# Mutants of a nanobody against a RelE/ParE family toxin

The target was a bacterial type II toxin-antitoxin system RelE/ParE family toxin.

Target sequence: MSLRLRITRRAAAQIETAAAWWMQHRPLAPHAFTDDLEAAFDLLLRQPGAGTPIANVPLVGVRRLNLGRIRYYLYYRAQQKELVVLALWHTSRRGLPPL

Starting nanobody, numbered sequentially: EVQLLESGGGEVQPGGSLRLSCAASGFIILIRLMSWYRQAPGKQREWVSTIIQDGSTYYAESVKGRFTISRDNAKNTLYLQMSSLRAEDTAVYYCAAIRALHLEPDIEDESEYDYWGQGTLVTVKP

All structures and binding effects described here were predicted by computation rather than measured.

## I31L

In the binder's CDR1, I31 lay against target residues I7, A12, I15, E16 and F41. The I31L mutant, built from the starting design, was predicted to be a much weaker binder. No reliable pose emerged. Since leucine matches isoleucine in size and hydrophobicity, side-chain branching probably mattered here.

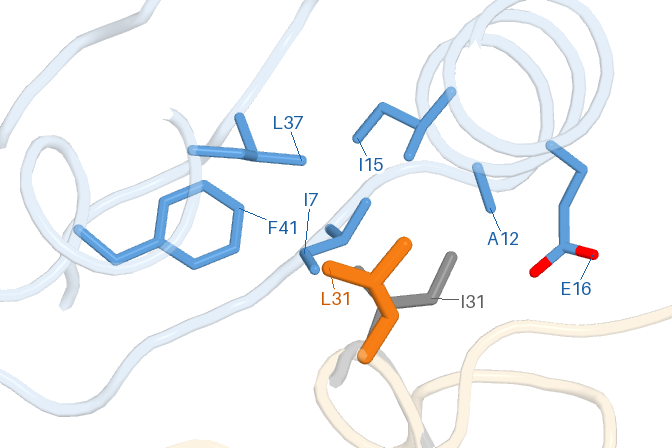
I31L overlaid on the parent's pose near target I7, I15 and F41, with the old side chain gray, the new one orange and target residues blue. The close-ups each come from a single predicted structure, whose polar contacts are dashed; the text goes by what most predictions agree on, which may be fewer bonds.

## L103E

L103, in CDR3, rested on target R4 and L5. L103E was a better predicted binder than its parent and became the new parent. The glutamate lay near target E82, a like charge that should repel it, so the contacts did not explain the gain.

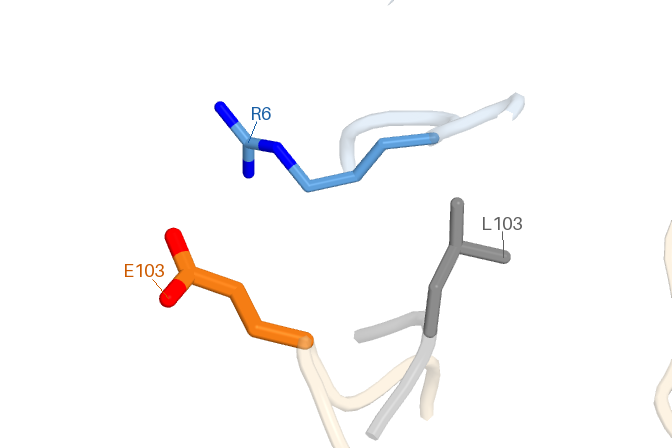
L103E near target R6, with the old binder overlaid on the new pose.

## L30Y/I31Y

Tyrosines replaced L30, which contacted target L37, E38 and F41, and I31, which occupied the adjoining patch. With both mutations, the binder was expected to grip far more loosely than the parent. It could not be placed with confidence, perhaps because the rings were too bulky to sit against the target's helices.

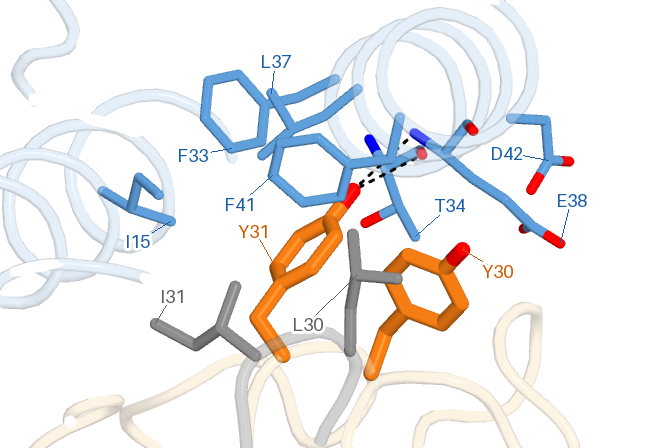
L30Y/I31Y with target I15, L37, E38 and F41.

## I31T/D54E/L101V

This mutant altered I31 in its largely nonpolar site, CDR2 residue D54, which grazed target L3, L5 and L45, and CDR3 residue L101, which leaned on target I7. After these mutations, modelled binding was much looser, and the pose was uncertain. Burying a threonine hydroxyl may have been costly, although that change was not tested alone.

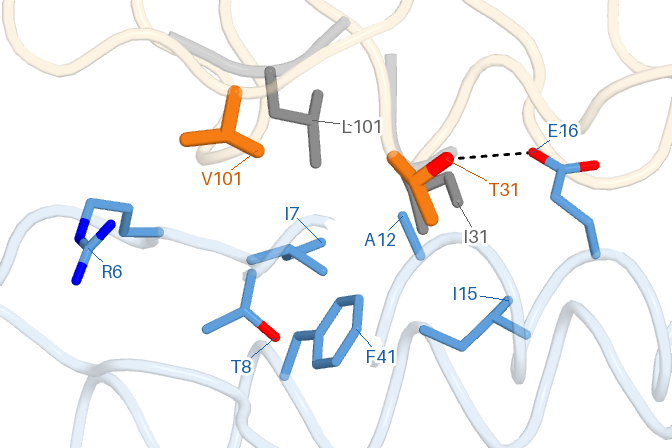
I31T and L101V with target I7, A12, I15 and F41.

## L30K/H102V/E104P

Lysine replaced L30 beside target L37, E38 and F41. In CDR3, valine replaced H102, which brushed target R9, and proline replaced E104, which formed a salt bridge with target R4. In the modelled complex, the mutant bound far less favorably than the parent. No dependable pose was found. A charge on a hydrophobic surface, the loss of an ion pair or a stiffened loop could each have contributed.

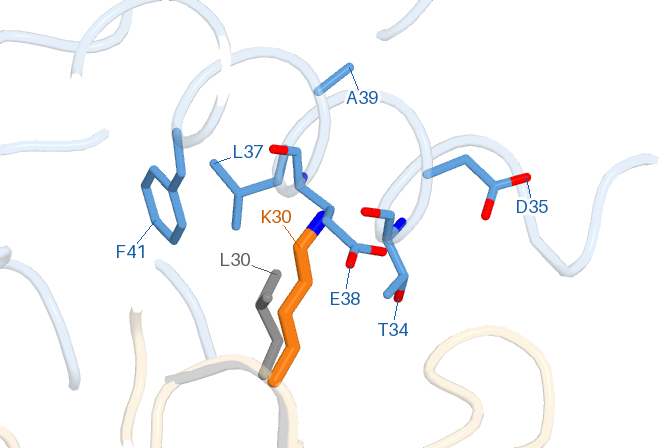
L30K overlaid on the parent's pose near target L37, E38 and F41.

## F27W/I28V/L101T

In the parent, F27 scarcely reached target E16, and L101 contacted target I7. I28 lay on target I15 and A19, its backbone hydrogen-bonded to E16. Predicted binding of F27W/I28V/L101T fell far short of the parent's. Its contacts could not be assigned, but trimming the aliphatic side chains at 28 and 101 may have removed useful packing.

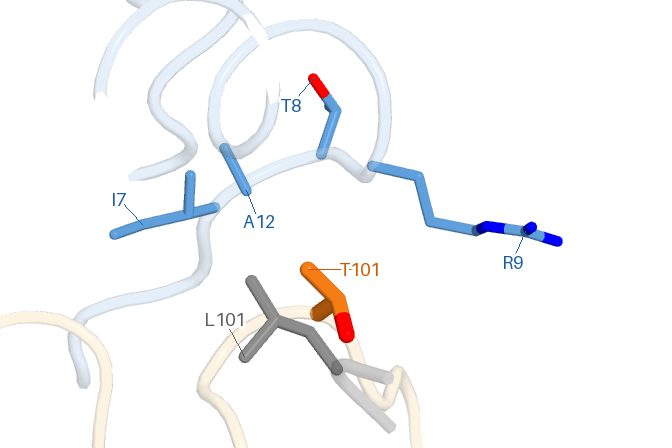
L101T with target I7, T8, R9 and A12.

## I28T/E104D

This mutant changed I28, against target I15 and A19, and shortened E104, the partner of target R4. Built from the same parent, it was computed to be much the weaker binder. T28 kept the backbone hydrogen bond to target E16 and added another to that residue, while D104 made no stable contact. The new bond apparently could not offset the lost packing and salt bridge.

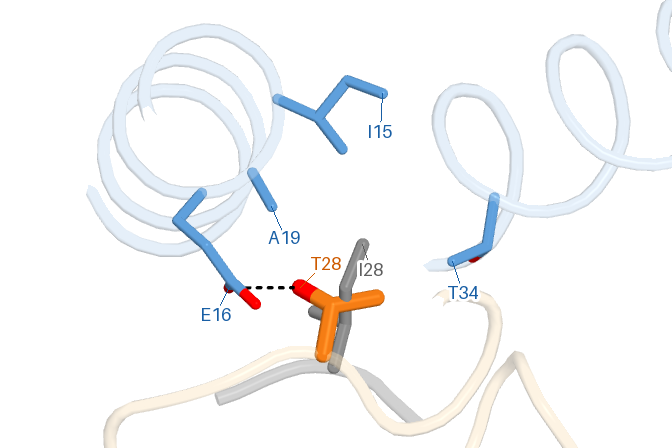
I28T with target I15, E16, A19 and T34.

## R32N/Q53R/L101P

Before mutation, CDR1 residue R32 formed a salt bridge with target E16, CDR2 residue Q53 skimmed target L5, and L101 rested on target I7. R32N/Q53R/L101P was predicted to be about as good a binder as the parent, which was retained.

N32 hydrogen-bonded to target E16, which also gained a salt bridge from binder R99. R53 lay along target L5 and I7 and hydrogen-bonded to the L5 backbone, whereas P101 hardly reached I7. Gains and losses plausibly cancelled.

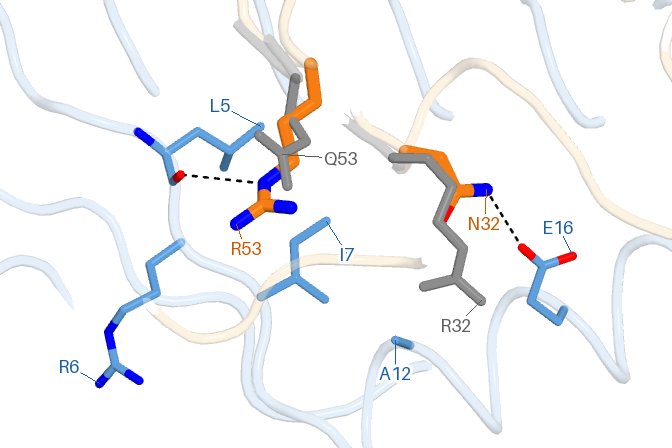
R32N and Q53R with target L5, I7 and E16.

## F27H/I31L/E103W

These mutations affected F27, at the fringe of target E16; I31, among target I7, I15 and F41; and E103, near target E82. Once they were made, the expected grip was far looser than the parent's. The pose was unresolved. I31L had been damaging alone and might have sufficed to cause the loss.

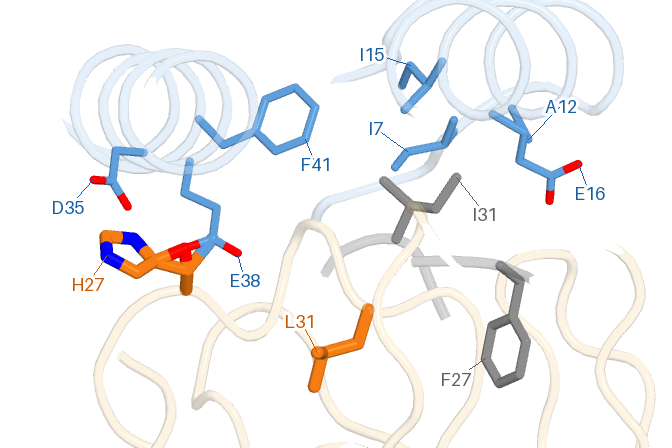
F27H and I31L with target I7, I15, E16 and F41.

## L33Y

L33, in CDR1, had no persistent contact with the target. After L33Y, the binder was predicted to bind much more loosely, and no trustworthy pose was obtained. The contacts offered no explanation, though an indirect effect on loop shape was possible.

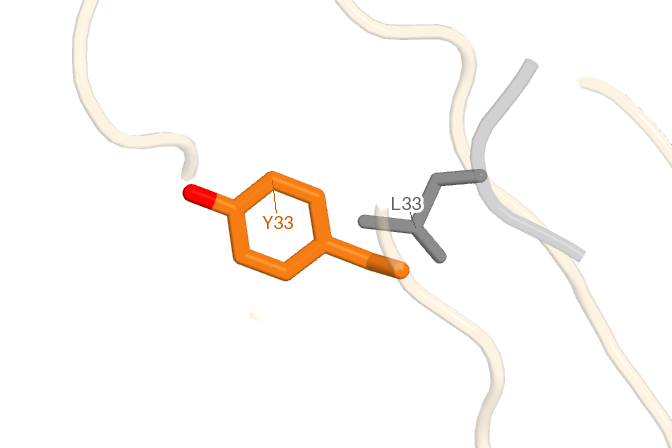
L33Y, with no target residue close enough to be drawn.

## R32K

R32K kept the positive charge that had paired with target E16. In the calculations, the mutant bound far less favorably than the parent and lacked a reliable pose. Lysine may have been unable to reproduce arginine's hydrogen-bond geometry. Arginine itself seemed dispensable, however, since asparagine had been tolerated alongside other mutations.

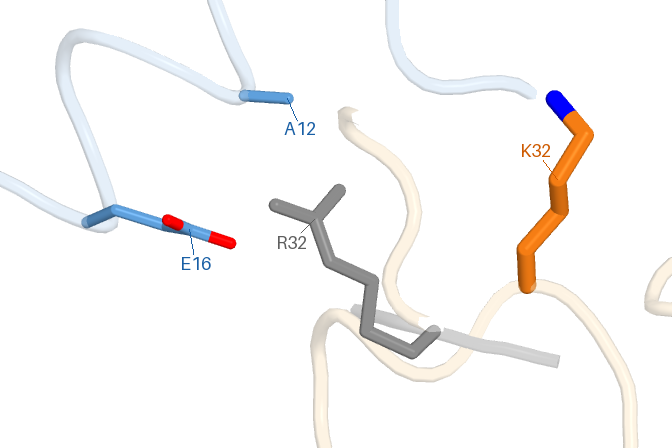
R32K with target A12 and E16.

## L30K/L101V

Two leucines were replaced, L30 against target L37, E38 and F41, and L101 against target I7. In predicted binding, the mutant greatly underperformed the parent. Its placement was uncertain. Lysine might in principle pair with E38, but both L30K mutants fared poorly, suggesting without proving that the nonpolar neighbors mattered more.

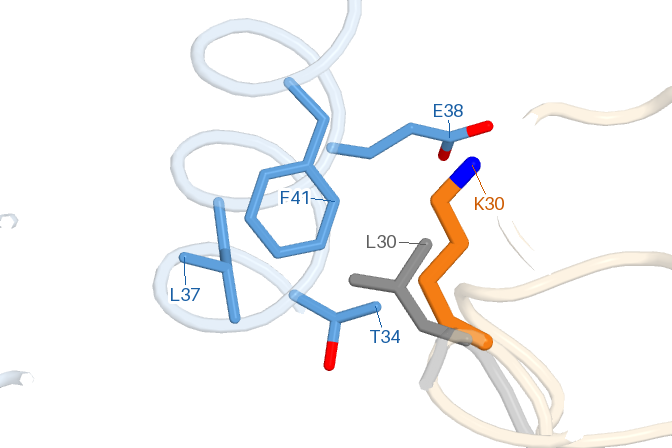
L30K overlaid on the parent's pose beside target T34, L37, E38 and F41.

## I31L/A100T

Leucine again replaced I31 at the patch around target I15, and threonine replaced A100, a CDR3 residue without a lasting target contact. The resulting mutant was by far the weaker predicted binder and could not be positioned reliably. The shared I31L mutation probably explained the resemblance to earlier losses, leaving the effect of A100T unknown.

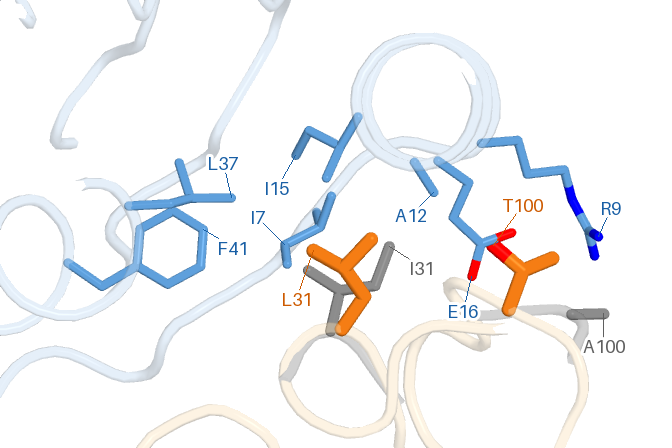
I31L/A100T overlaid on the parent's pose near target I7, A12, I15 and F41.

## L33Y/H102E

In the parent, L33 made no steady contact and H102 only grazed target R9. L33Y/H102E was predicted to be a far better binder and became the parent.

Y33 still did not engage the target, but E102 hydrogen-bonded to the backbone of R9. Because L33Y alone had been strongly unfavorable in the same parent, H102E accounted for the reversal, perhaps by anchoring CDR3 beside a positively charged residue. Whether Y33 helped once E102 was present remained untested.

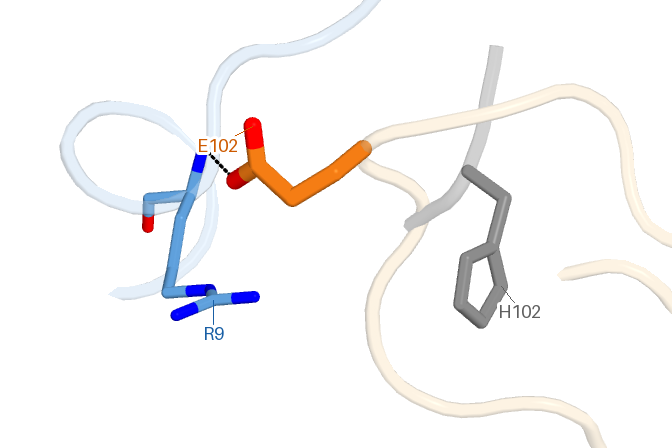
H102E with target R9.

## I31M

Methionine replaced I31, which still contacted target I7, A12, I15, E16 and F41. With this mutation, the binder was expected to hold the target far more loosely than the new parent did.

M31 retained those contacts except E16, and binder E104 gained a salt bridge with target R6. Such modest changes poorly explained so large a loss. As with leucine, the site seemed to prefer the compact, β-branched shape of isoleucine.

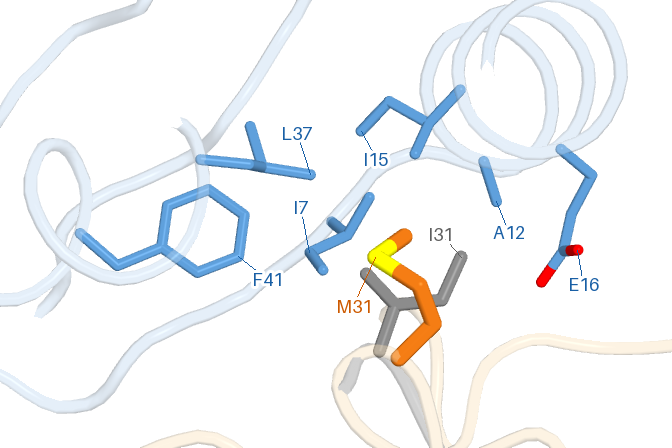
I31M with target I7, A12, I15, E16 and F41.

## F27Y/I28K

F27 was marginally in touch with target E16, and I28 lay against target A19. After F27Y/I28K, computed binding was much looser, with no convincing pose. Lysine probably suited the small nonpolar surface of A19 poorly, although the tyrosine could also have contributed.

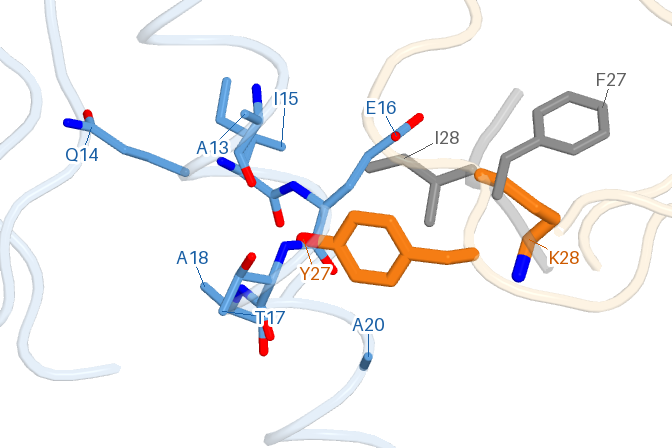
F27Y/I28K overlaid on the parent's pose near target I15, E16 and A20.

## F27Y/I28L/D54R

F27 and I28, beside target E16 and A19 respectively, were changed together with D54, which lightly touched target L5 and L45. The modelled mutant bound far less favorably than the parent, and its pose was undetermined. Keeping position 28 hydrophobic was not enough in this combination, but no single mutation could be blamed.

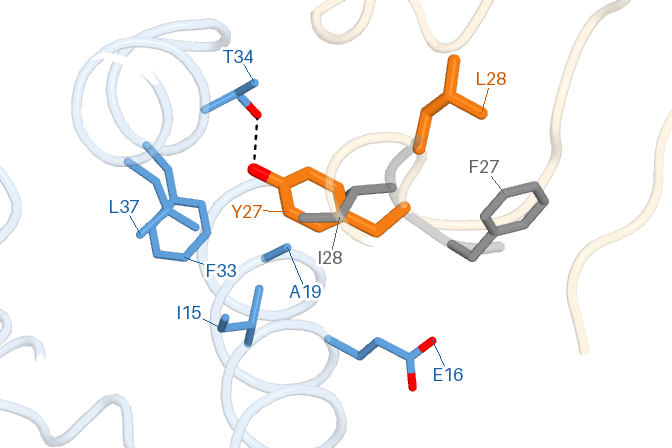
F27Y and I28L with target I15, E16 and A19.

## R32N/A100T/L101P

In the parent, R32 was paired with target E16, A100 had no stable contact, and L101 only brushed target I7. R32N/A100T/L101P outperformed the parent in predicted binding and was carried forward.

T100 settled against target I7 and A12, while N32 and P101 just reached E16 and I7 respectively. The salt bridge from R32 was lost, as was that between binder E104 and target R4. The new threonine packing may have outweighed these losses, although A100T was never tested alone.

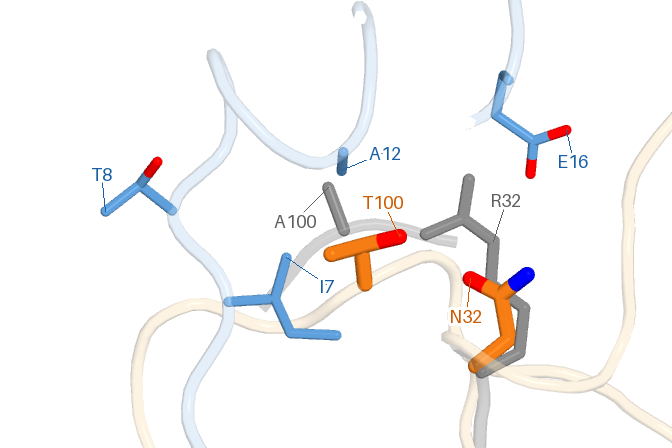
R32N and A100T with target I7, T8, A12 and E16.

## D54I

Isoleucine replaced D54 at the edge of target L3, L5 and L45. Built from the updated parent, this mutant was the weaker predicted binder and was not retained. I54 packed against L5 and L45, but the backbone hydrogen bond from binder I28 to target E16 disappeared. The added CDR2 contact may have shifted the binder at the expense of CDR1.

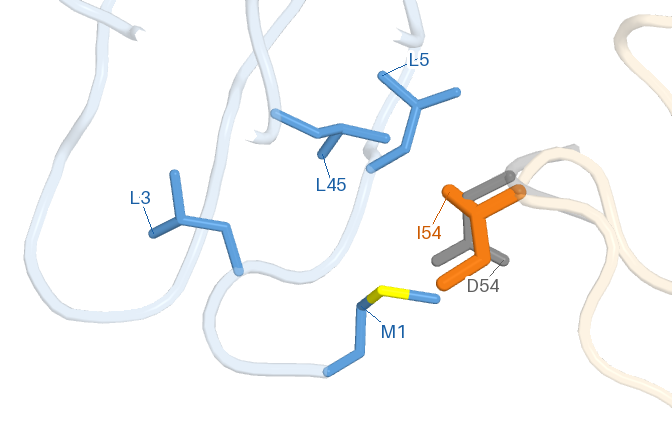
D54I with target M1, L3, L5 and L45.

## R32N/L33Y/A100T/L101P/H102E/L103E

The best design combined L103E, L33Y/H102E and R32N/A100T/L101P. It was predicted to bind far better than the starting nanobody, with a confidently modelled interface.

Final sequence: EVQLLESGGGEVQPGGSLRLSCAASGFIILINYMSWYRQAPGKQREWVSTIIQDGSTYYAESVKGRFTISRDNAKNTLYLQMSSLRAEDTAVYYCAAIRTPEEEPDIEDESEYDYWGQGTLVTVKP

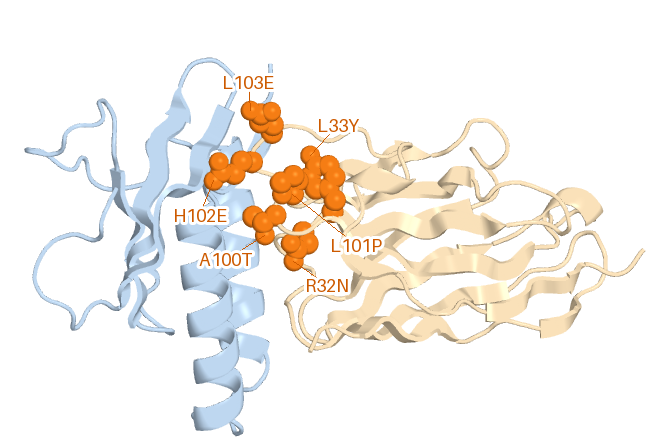
The final complex, with the target pale blue, the binder pale orange and side chains that differ from the start as orange spheres.

## What the predictions favored

The predictions favored an aliphatic CDR1 closely fitted to the target's helices. Binder I31 lay against target I7, A12, I15, E16 and F41, and L30 against target L37, E38 and F41. Binder I28 covered target A19 and made a backbone hydrogen bond to E16. The evidence was firmest for isoleucine at 31, where even leucine and methionine were strongly disfavored; positions 28 and 30 were changed only in combinations.

Around this core, the favored CDR3 placed a small threonine at 100 against target I7 and A12. A glutamate at 102 lay along target T8 and R9 and hydrogen-bonded to the R9 backbone, while glutamate at 103 helped for no evident reason. Binder Q53 rested on target L5. In the framework, N73 hydrogen-bonded to target E38, and A74 met target H31 through packing and a backbone hydrogen bond, though neither position was varied.

The predictions argued against charged, polar or bulky replacements in the CDR1 core, lysine at 32, isoleucine at 54, and tyrosine at 33 without E102. Individual salt bridges could be given up, and extra contacts did not ensure better predicted binding. The favored course was to preserve the fit of I28, L30 and I31 while adding CDR3 contacts beside them.